# Reading a Minibinder Interface, Swap by Swap

The target, a DUF4926 domain-containing protein from Cyanophyceae: MTFPLFSQVQLTQDIPEFNLKKGSVGVIVEHYPMSQGEDGYSLEGLIPQDTVEVTESQIKLIKVEQTPEKATFFNR

The starting design, an 85-residue minibinder: SSEEEVLRLFREARRAFVELFYAEGRSPELFRIMRRNAGPRRKMEKVLEAARRLEPEIERSPRLRRLYARALEAADRFERALAEQ

In silico complex, binder last:
């Protein structure tokens, strides 16, 4: 299964090298299709001004209970 | 801001190199470079070094030449923006 670009995802496991915990939220900004093994992804939002590269099993989609019509309603 | 612009340009360059490396059958090599614990400038340096080694093969294919040219233009924009910070 491939994850769409710009999807929000959660880590399924810790990534100790970056002091990141399971459940941390990132956004997919790149996809690396692989002929063997798991696909790779680049995530933003986990460390400042940089990406964290993960394999497919290290992430899962965040389920959204409603589809926003305008992004402005979800300003945090 | 210039920081947001630099990151945007890095993403554009990375995307272009993803297309080139996929066409070359080298996606694992690109992922390995991106997976390194290094900043965008050093990652781009390594990507350019790796792509340079592919130049003999790239030159034999009009499609690969176009992908490479677009990737180099994107890398140049990123590097110029980074230098202007």
């Amino acid at each position: 299964m491939t994850f769409p670009l710009f999807s929000q995802v959660q880590l399924t496991q810790d990534i100790p090298e970056f002091n990141l915990k399971k459940g941390s939220v990132g956004v997919i900004v790149e996809h690396y299709p692989m002929s063997q093994g798991e696909d790779g992804y680049s995530l933003e939002g986990l460390i400042p001004q940089d990406t964290v590269e993960v394999t497919e099993s290290q992430i899962k989609l965040i389920k959204v209970e409603q589809t926003p019509e305008k992004a402005t309603f979800f300003n945090r | 801001s210039s920081e947001e612009e630099v990151l945007r340009l890095f993403r554009e360059a990375r995307r272009a190199f993803v297309e080139l490396f996929y066409a070359e059958g080298r996606s694992p090599e690109l992922f390995r470079i991106m997976r390194r614990n290094a900043g965008p400038r050093r990652k781009m340096e390594k990507v350019l070094e790796a792509a340079r080694r592919l130049e003999p093969e790239i030159e034999r294919s009009p499609r690969l030449r176009r992908l490479y040219a677009r990737a180099l233009e994107a890398a140049d924009r990123f590097e110029r923006a980074l230098a202007e910070q």

The target's site spreads across strands that display acidic Glu30, Glu44 and Glu53 alongside Val29 and Tyr32. Its loops contribute Pro33, Met34, Gln49 and Asp50, and a helix adds Glu17 and Phe18. The binder meets the acids with arginines from its first helix, while its second helix lays hydrophobic side chains against target Tyr32 and Met34.

None of these binders has been made or assayed; all structures and outcomes are computed. Each variant is built on and compared with the reference, the best design so far.

## Leu7Phe/Phe31Ile

Problem: Binder Leu7, in the first helix, has no steady target contact, while Phe31, in the second, rests on target Tyr32, Met34, Gly40 and Glu53. What does Leu7Phe/Phe31Ile do?

Solution: It is predicted to boost binding and becomes the reference. Phe7 reaches target Gln49, Ile31 keeps the old ring's partners, and backbone hydrogen bonds form to target Asp50 and Glu53. The added reach at position 7 may explain the gain, though neither swap is isolated.

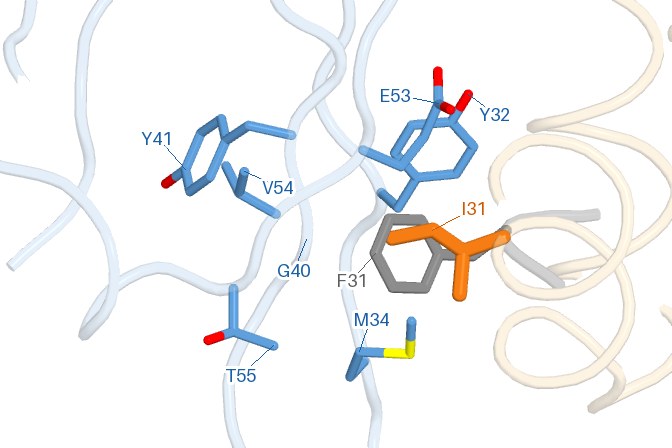
Phe31Ile near target Tyr32, Met34 and Glu53, with the old side chain gray, the new one orange and target residues blue. Dashes in these pictures mark polar contacts in a single prediction; the text counts only contacts that most of the models share.

## Ser27Tyr/Pro28Trp

Problem: Early in the binder's second helix, Ser27 hydrogen-bonds to the backbone of target Pro33, and both it and Pro28 touch target Met34. How does Ser27Tyr/Pro28Trp fare?

Solution: The variant is far inferior by the score. Tyr27 spreads over target Tyr32, Pro33 and Met34, but Trp28 only grazes the methionine, and binder Tyr22 leaves target Pro33. This edge may lack room for such large rings.

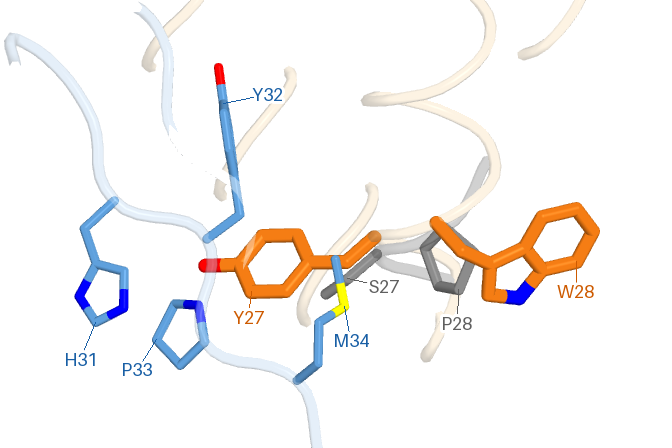
Ser27Tyr/Pro28Trp beside target Tyr32, Pro33 and Met34.

## Arg15Glu/Ile31Lys

Problem: Binder Arg15, in the first helix, forms a salt bridge with target Glu30, and Ile31 covers the patch around target Tyr32. What follows from Arg15Glu/Ile31Lys?

Solution: Binding is far less likely, by the model, which finds no reliable pose. Plausibly, Glu15 repels target Glu30 while Lys31 brings charge into nonpolar packing.

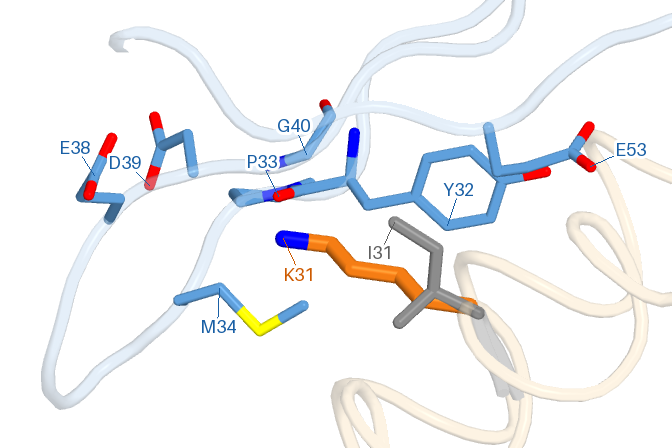
Ile31Lys laid onto the reference pose, near target Tyr32, Met34 and Glu53.

## Ile31Ser/Ala38Gln

Problem: Binder Ile31 sits against target Tyr32 and Met34, while Ala38, in a binder loop, just brushes target Asp50. What about Ile31Ser/Ala38Gln?

Solution: The pair is predicted to diminish binding sharply. No dependable pose emerges, but serine is probably too small and polar to replace isoleucine's packing.

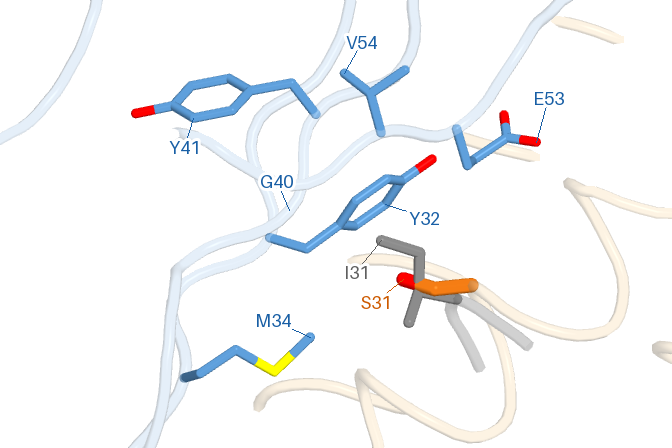
Ile31Ser among target Tyr32, Met34 and Gly40.

## Met34Tyr/Ala38Arg

Problem: The binder's own Met34, in the second helix, touches target Tyr32 and Glu53, and Ala38 hardly reaches target Asp50. How does Met34Tyr/Ala38Arg compare?

Solution: It is superior by the score, and both swaps carry forward. Tyr34 keeps the same partners, Arg38 lies against target Phe18, and binder Arg14 gains a salt bridge to target Glu44. Arginine's long, cationic side chain suits an aromatic face, so the wider footprint may contribute.

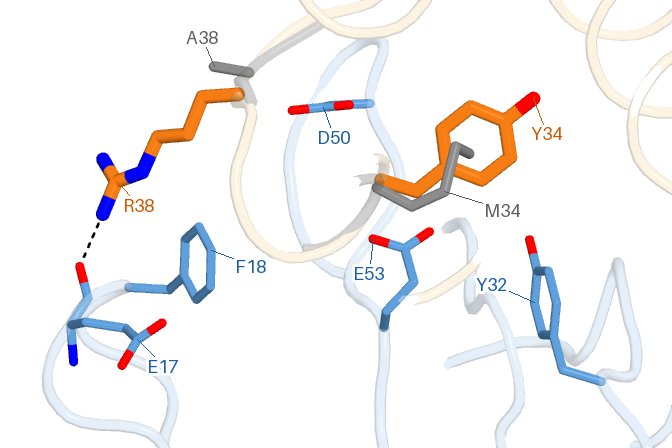
Met34Tyr/Ala38Arg with target Phe18, Tyr32 and Glu53.

## Arg14Lys/Tyr34Ile

Problem: In the first helix, binder Arg14 touches target Val29 and pairs with Glu30 and Glu44. Binder Tyr34 meets target Tyr32 and Glu53. What does Arg14Lys/Tyr34Ile change?

Solution: Very little, by the score, so the reference stands. Lys14 touches target Glu30 and hydrogen-bonds to Ser42, while binder Ile34 keeps tyrosine's partners. Position 34 apparently needs no ring.

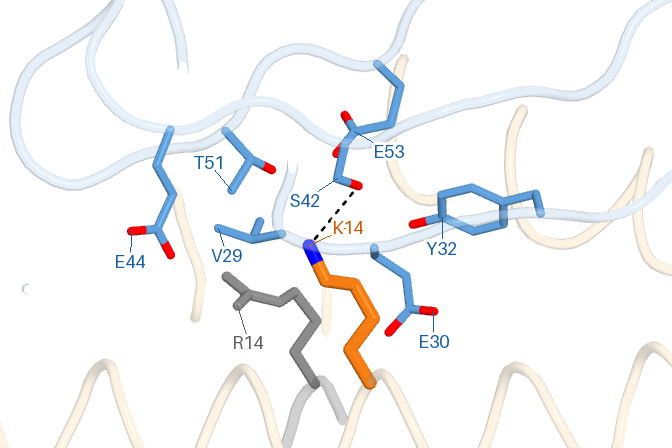
Arg14Lys near target Glu30, Ser42 and Glu44.

## Arg14Val/Ile31Leu

Problem: Binder Arg14 bridges target Glu30 and Glu44, and Ile31 now contacts target Tyr32, Gly40 and Glu53. Where does Arg14Val/Ile31Leu land?

Solution: It is about as likely to bind, by the model, and is not kept. Val14 leans on target Glu30, and Leu31 covers isoleucine's patch plus target Met34. The salt bridges at position 14 seem dispensable.

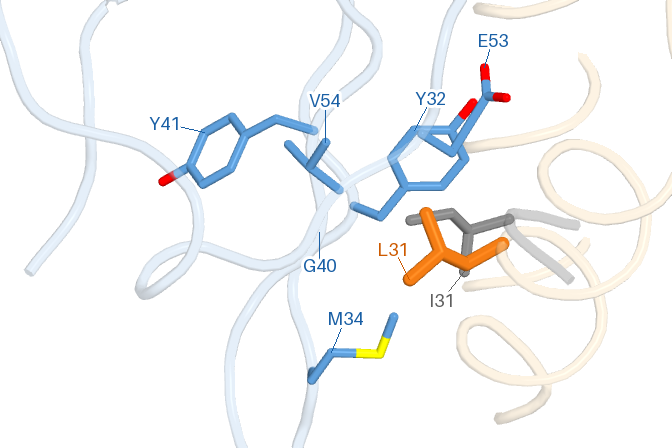
Ile31Leu against target Tyr32, Met34 and Glu53.

## Arg14Trp/Arg38Tyr

Problem: Binder Arg14 engages target Val29, Glu30 and Glu44, while Arg38 rests on target Phe18. What comes of Arg14Trp/Arg38Tyr?

Solution: Predicted binding diminishes greatly, and the binder cannot be placed with confidence. Tryptophan may crowd the target's strands, or the loop may depend on its arginine.

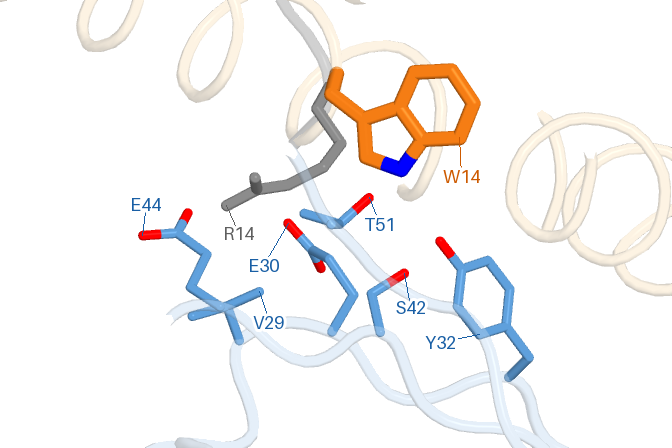
Arg14Trp laid onto the reference pose, near target Val29, Glu30 and Glu44.

## Arg14Leu/Ser27Asn

Problem: Binder Arg14 pairs with target Glu30 and Glu44, and Ser27 now touches target Tyr32. How does Arg14Leu/Ser27Asn do?

Solution: By the score it is roughly level with the reference, which stays. Leu14 contacts target Glu30, while Asn27 touches target Met34 and hydrogen-bonds to the Pro33 backbone. A compact polar side chain appears to suit that exposed backbone.

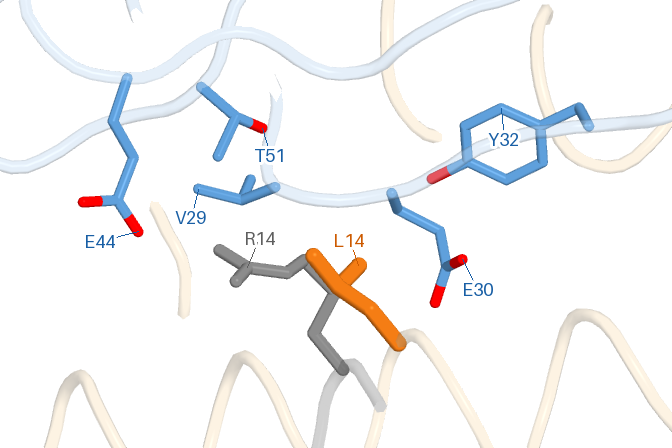
Arg14Leu beside target Val29, Glu30 and Glu44.

## Ser27His/Arg35Gln

Problem: In the binder's second helix, Ser27 meets target Tyr32 and Arg35 lies along target Glu53. What is the effect of Ser27His/Arg35Gln?

Solution: This variant is much less likely to bind, by the model. His27 hydrogen-bonds to the target's Pro33 backbone and Gln35 still touches target Glu53, but binder Arg14 loses target Glu30. Less positive charge near an acid, or a ring at position 27, could be responsible.

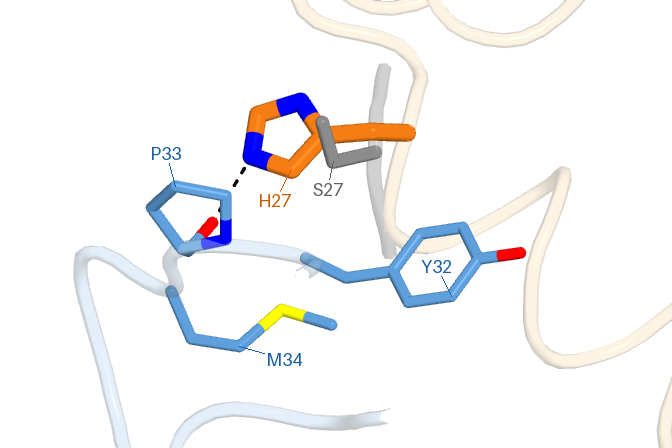
Ser27His by target Tyr32, Pro33 and Met34.

## Ile31Tyr/Arg38Trp

Problem: Binder Ile31 nestles among target Tyr32, Gly40 and Glu53, and Arg38 contacts target Phe18. What happens with Ile31Tyr/Arg38Trp?

Solution: The result is far inferior by the score. Tyr31 keeps the patch and hydrogen-bonds to the backbone of target Val54, but Trp38 finds no lasting partner, and binder Gly39 loses its backbone bond to target Asp50. The loop looks the likelier cause.

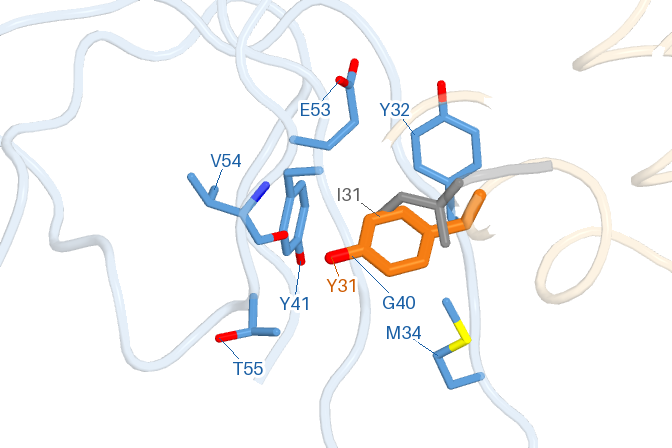
Ile31Tyr with target Tyr32, Glu53 and Val54.

## Arg15Ile/Arg38Ile

Problem: Binder Arg15 pairs with target Glu30, and Arg38 leans on target Phe18. How does Arg15Ile/Arg38Ile turn out?

Solution: These swaps are predicted to diminish binding severely, leaving no trustworthy pose. Removing two positive charges probably makes a poorer match for this acidic surface.

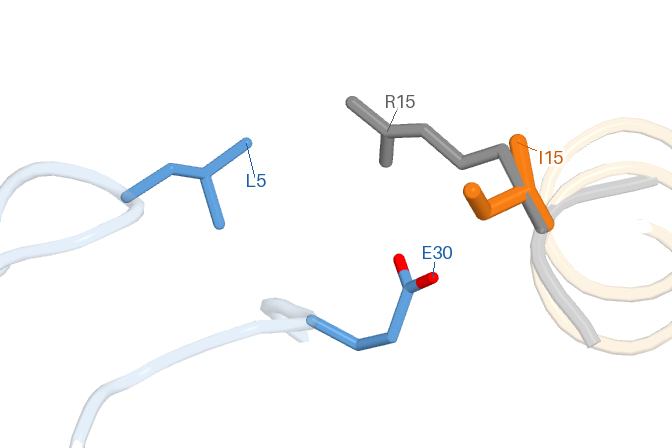
Arg15Ile laid onto the reference pose, near target Leu5 and Glu30.

## Phe7Tyr/Tyr34Ser

Problem: Binder Phe7 now touches target Glu44, Gln49 and Asp50, while Tyr34 spans target Tyr32 and Glu53. What does Phe7Tyr/Tyr34Ser bring?

Solution: The variant is inferior by the score. Tyr7 keeps its neighbours and adds a hydrogen bond to target Glu44, but Ser34 falls short of target Tyr32. The lost packing may outweigh the new bond.

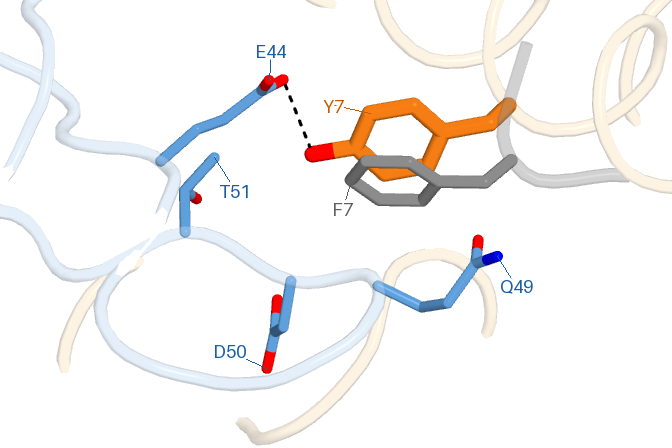
Phe7Tyr near target Glu44, Gln49 and Asp50.

## Arg14Lys/Pro40His

Problem: Binder Arg14 bridges target Glu30 and Glu44, and Pro40, in the third helix, skims target Gln49 and Asp50. What should we expect of Arg14Lys/Pro40His?

Solution: By the model, it is far less likely to bind. Lys14 pairs with target Glu53 instead, His40 presses on target Gln49 and Asp50, and binder Phe7 loses that aspartate. Since Lys14 is tolerated alongside Ile34, suspicion falls on replacing the proline, which may shape the start of the helix.

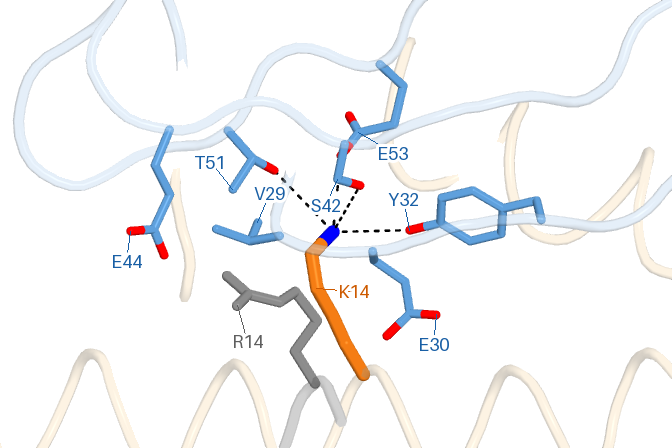
Arg14Lys among target Tyr32, Ser42, Thr51 and Glu53.

## Glu3Leu/Arg38Tyr

Problem: Early in the first helix, binder Glu3 scarcely meets target Gln49, while Arg38 sits on target Phe18. How does Glu3Leu/Arg38Tyr perform?

Solution: It proves greatly inferior by the score. The binder docks differently, with Leu3 on target Met34 and Thr55, and Tyr38 by target Val29, Glu44 and Thr51. Arg38 may help fix the original orientation, or the new leucine may favor another.

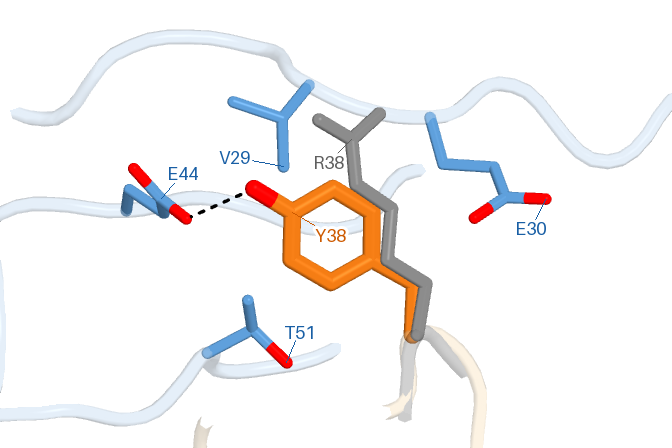
Arg38Tyr near target Val29, Glu44 and Thr51, with the old binder laid onto the variant's pose.

## Glu24Ala/Ile31Phe

Problem: Binder Glu24, at the end of the first helix, has no stable target contact, and Ile31 touches target Tyr32, Gly40 and Glu53. What about Glu24Ala/Ile31Phe?

Solution: This variant is more likely to bind, by the model, and becomes the reference. Ala24 still lacks a partner, but Phe31 extends to target Met34, Val54 and Thr55, and binder Lys43 gains a salt bridge to target Glu53. The ring probably fills the patch better, though shedding a negative charge may also help.

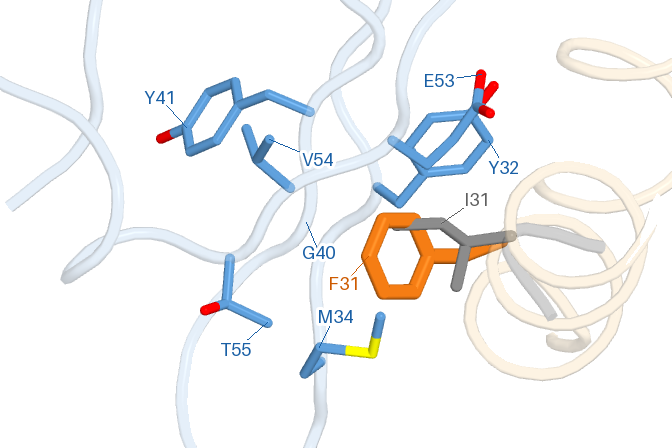
Ile31Phe against target Tyr32, Met34, Val54 and Thr55.

## Arg15Asn/Val18Ala

Problem: In the binder's first helix, Arg15 pairs with target Glu30, and Val18 touches target Glu30 and Tyr32. Where does Arg15Asn/Val18Ala leave us?

Solution: Predicted binding is about unchanged, and the reference holds. Asn15 only brushes target Glu30, and Ala18 keeps that residue but loses target Tyr32. Neither the salt bridge nor valine's extra bulk seems essential.

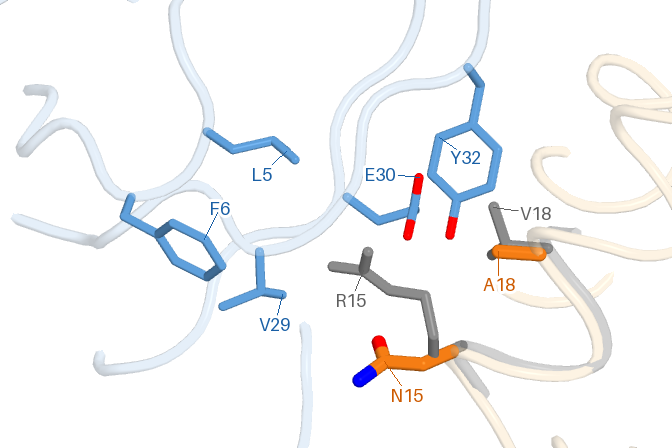
Arg15Asn/Val18Ala near target Leu5, Glu30 and Tyr32.

## Arg14Asp/Pro28Ile

Problem: Binder Arg14 contacts target Val29, Glu30 and Glu44, and Pro28 rests on target Met34. What does Arg14Asp/Pro28Ile do?

Solution: It is predicted to diminish binding steeply. The pose shifts, Asp14 has no steady partner, Ile28 moves to target Glu53 and Thr55, and binder Arg15 loses its salt bridge. Repulsion between aspartate and the target's acids is a likely cause, perhaps compounded by losing the proline.

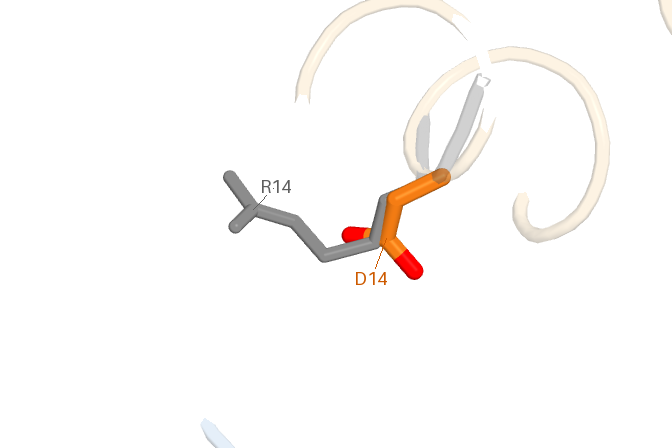
Arg14Asp, with the old binder laid onto the variant's pose.

## What the target asks of a binder

The best design overall: SSEEEVFRLFREARRAFVELFYAAGRSPELFRIYRRNRGPRRKMEKVLEAARRLEPEIERSPRLRRLYARALEAADRFERALAEQ

It carries Leu7Phe/Glu24Ala/Met34Tyr/Ala38Arg, with position 31 back at phenylalanine. It is far superior to the start by the score, and its interface is predicted with confidence.

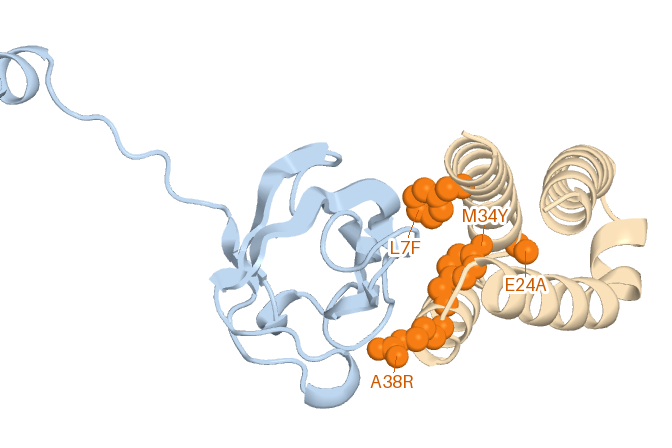
The whole final complex, with the target pale blue, the binder pale orange and side chains that differ from the start as orange spheres.

Because the swaps come in pairs, lessons about single positions are inferences. The predictions favor a hydrophobic centre over target Tyr32: phenylalanine at binder position 31, with isoleucine or leucine workable, and a substantial side chain such as tyrosine or isoleucine at 34. On the flanks they favor binder Phe7 against the target's Gln49 loop and binder Arg38 against target Phe18.

They also favor positive charge facing the target's acids, supplied by binder Arg11, Arg14, Arg15, Arg35 and Lys43. Not every salt bridge appears necessary, since position 14 accepts lysine, valine or leucine, and 15 accepts asparagine.

In the binder, the predictions argue against acids at 14 or 15, tryptophan at 14, lysine at 31, serine at 31 or 34, and aromatics or isoleucine at 38. At the starts of the helices, they favor keeping position 27 small and polar and leaving Pro28 and Pro40 in place.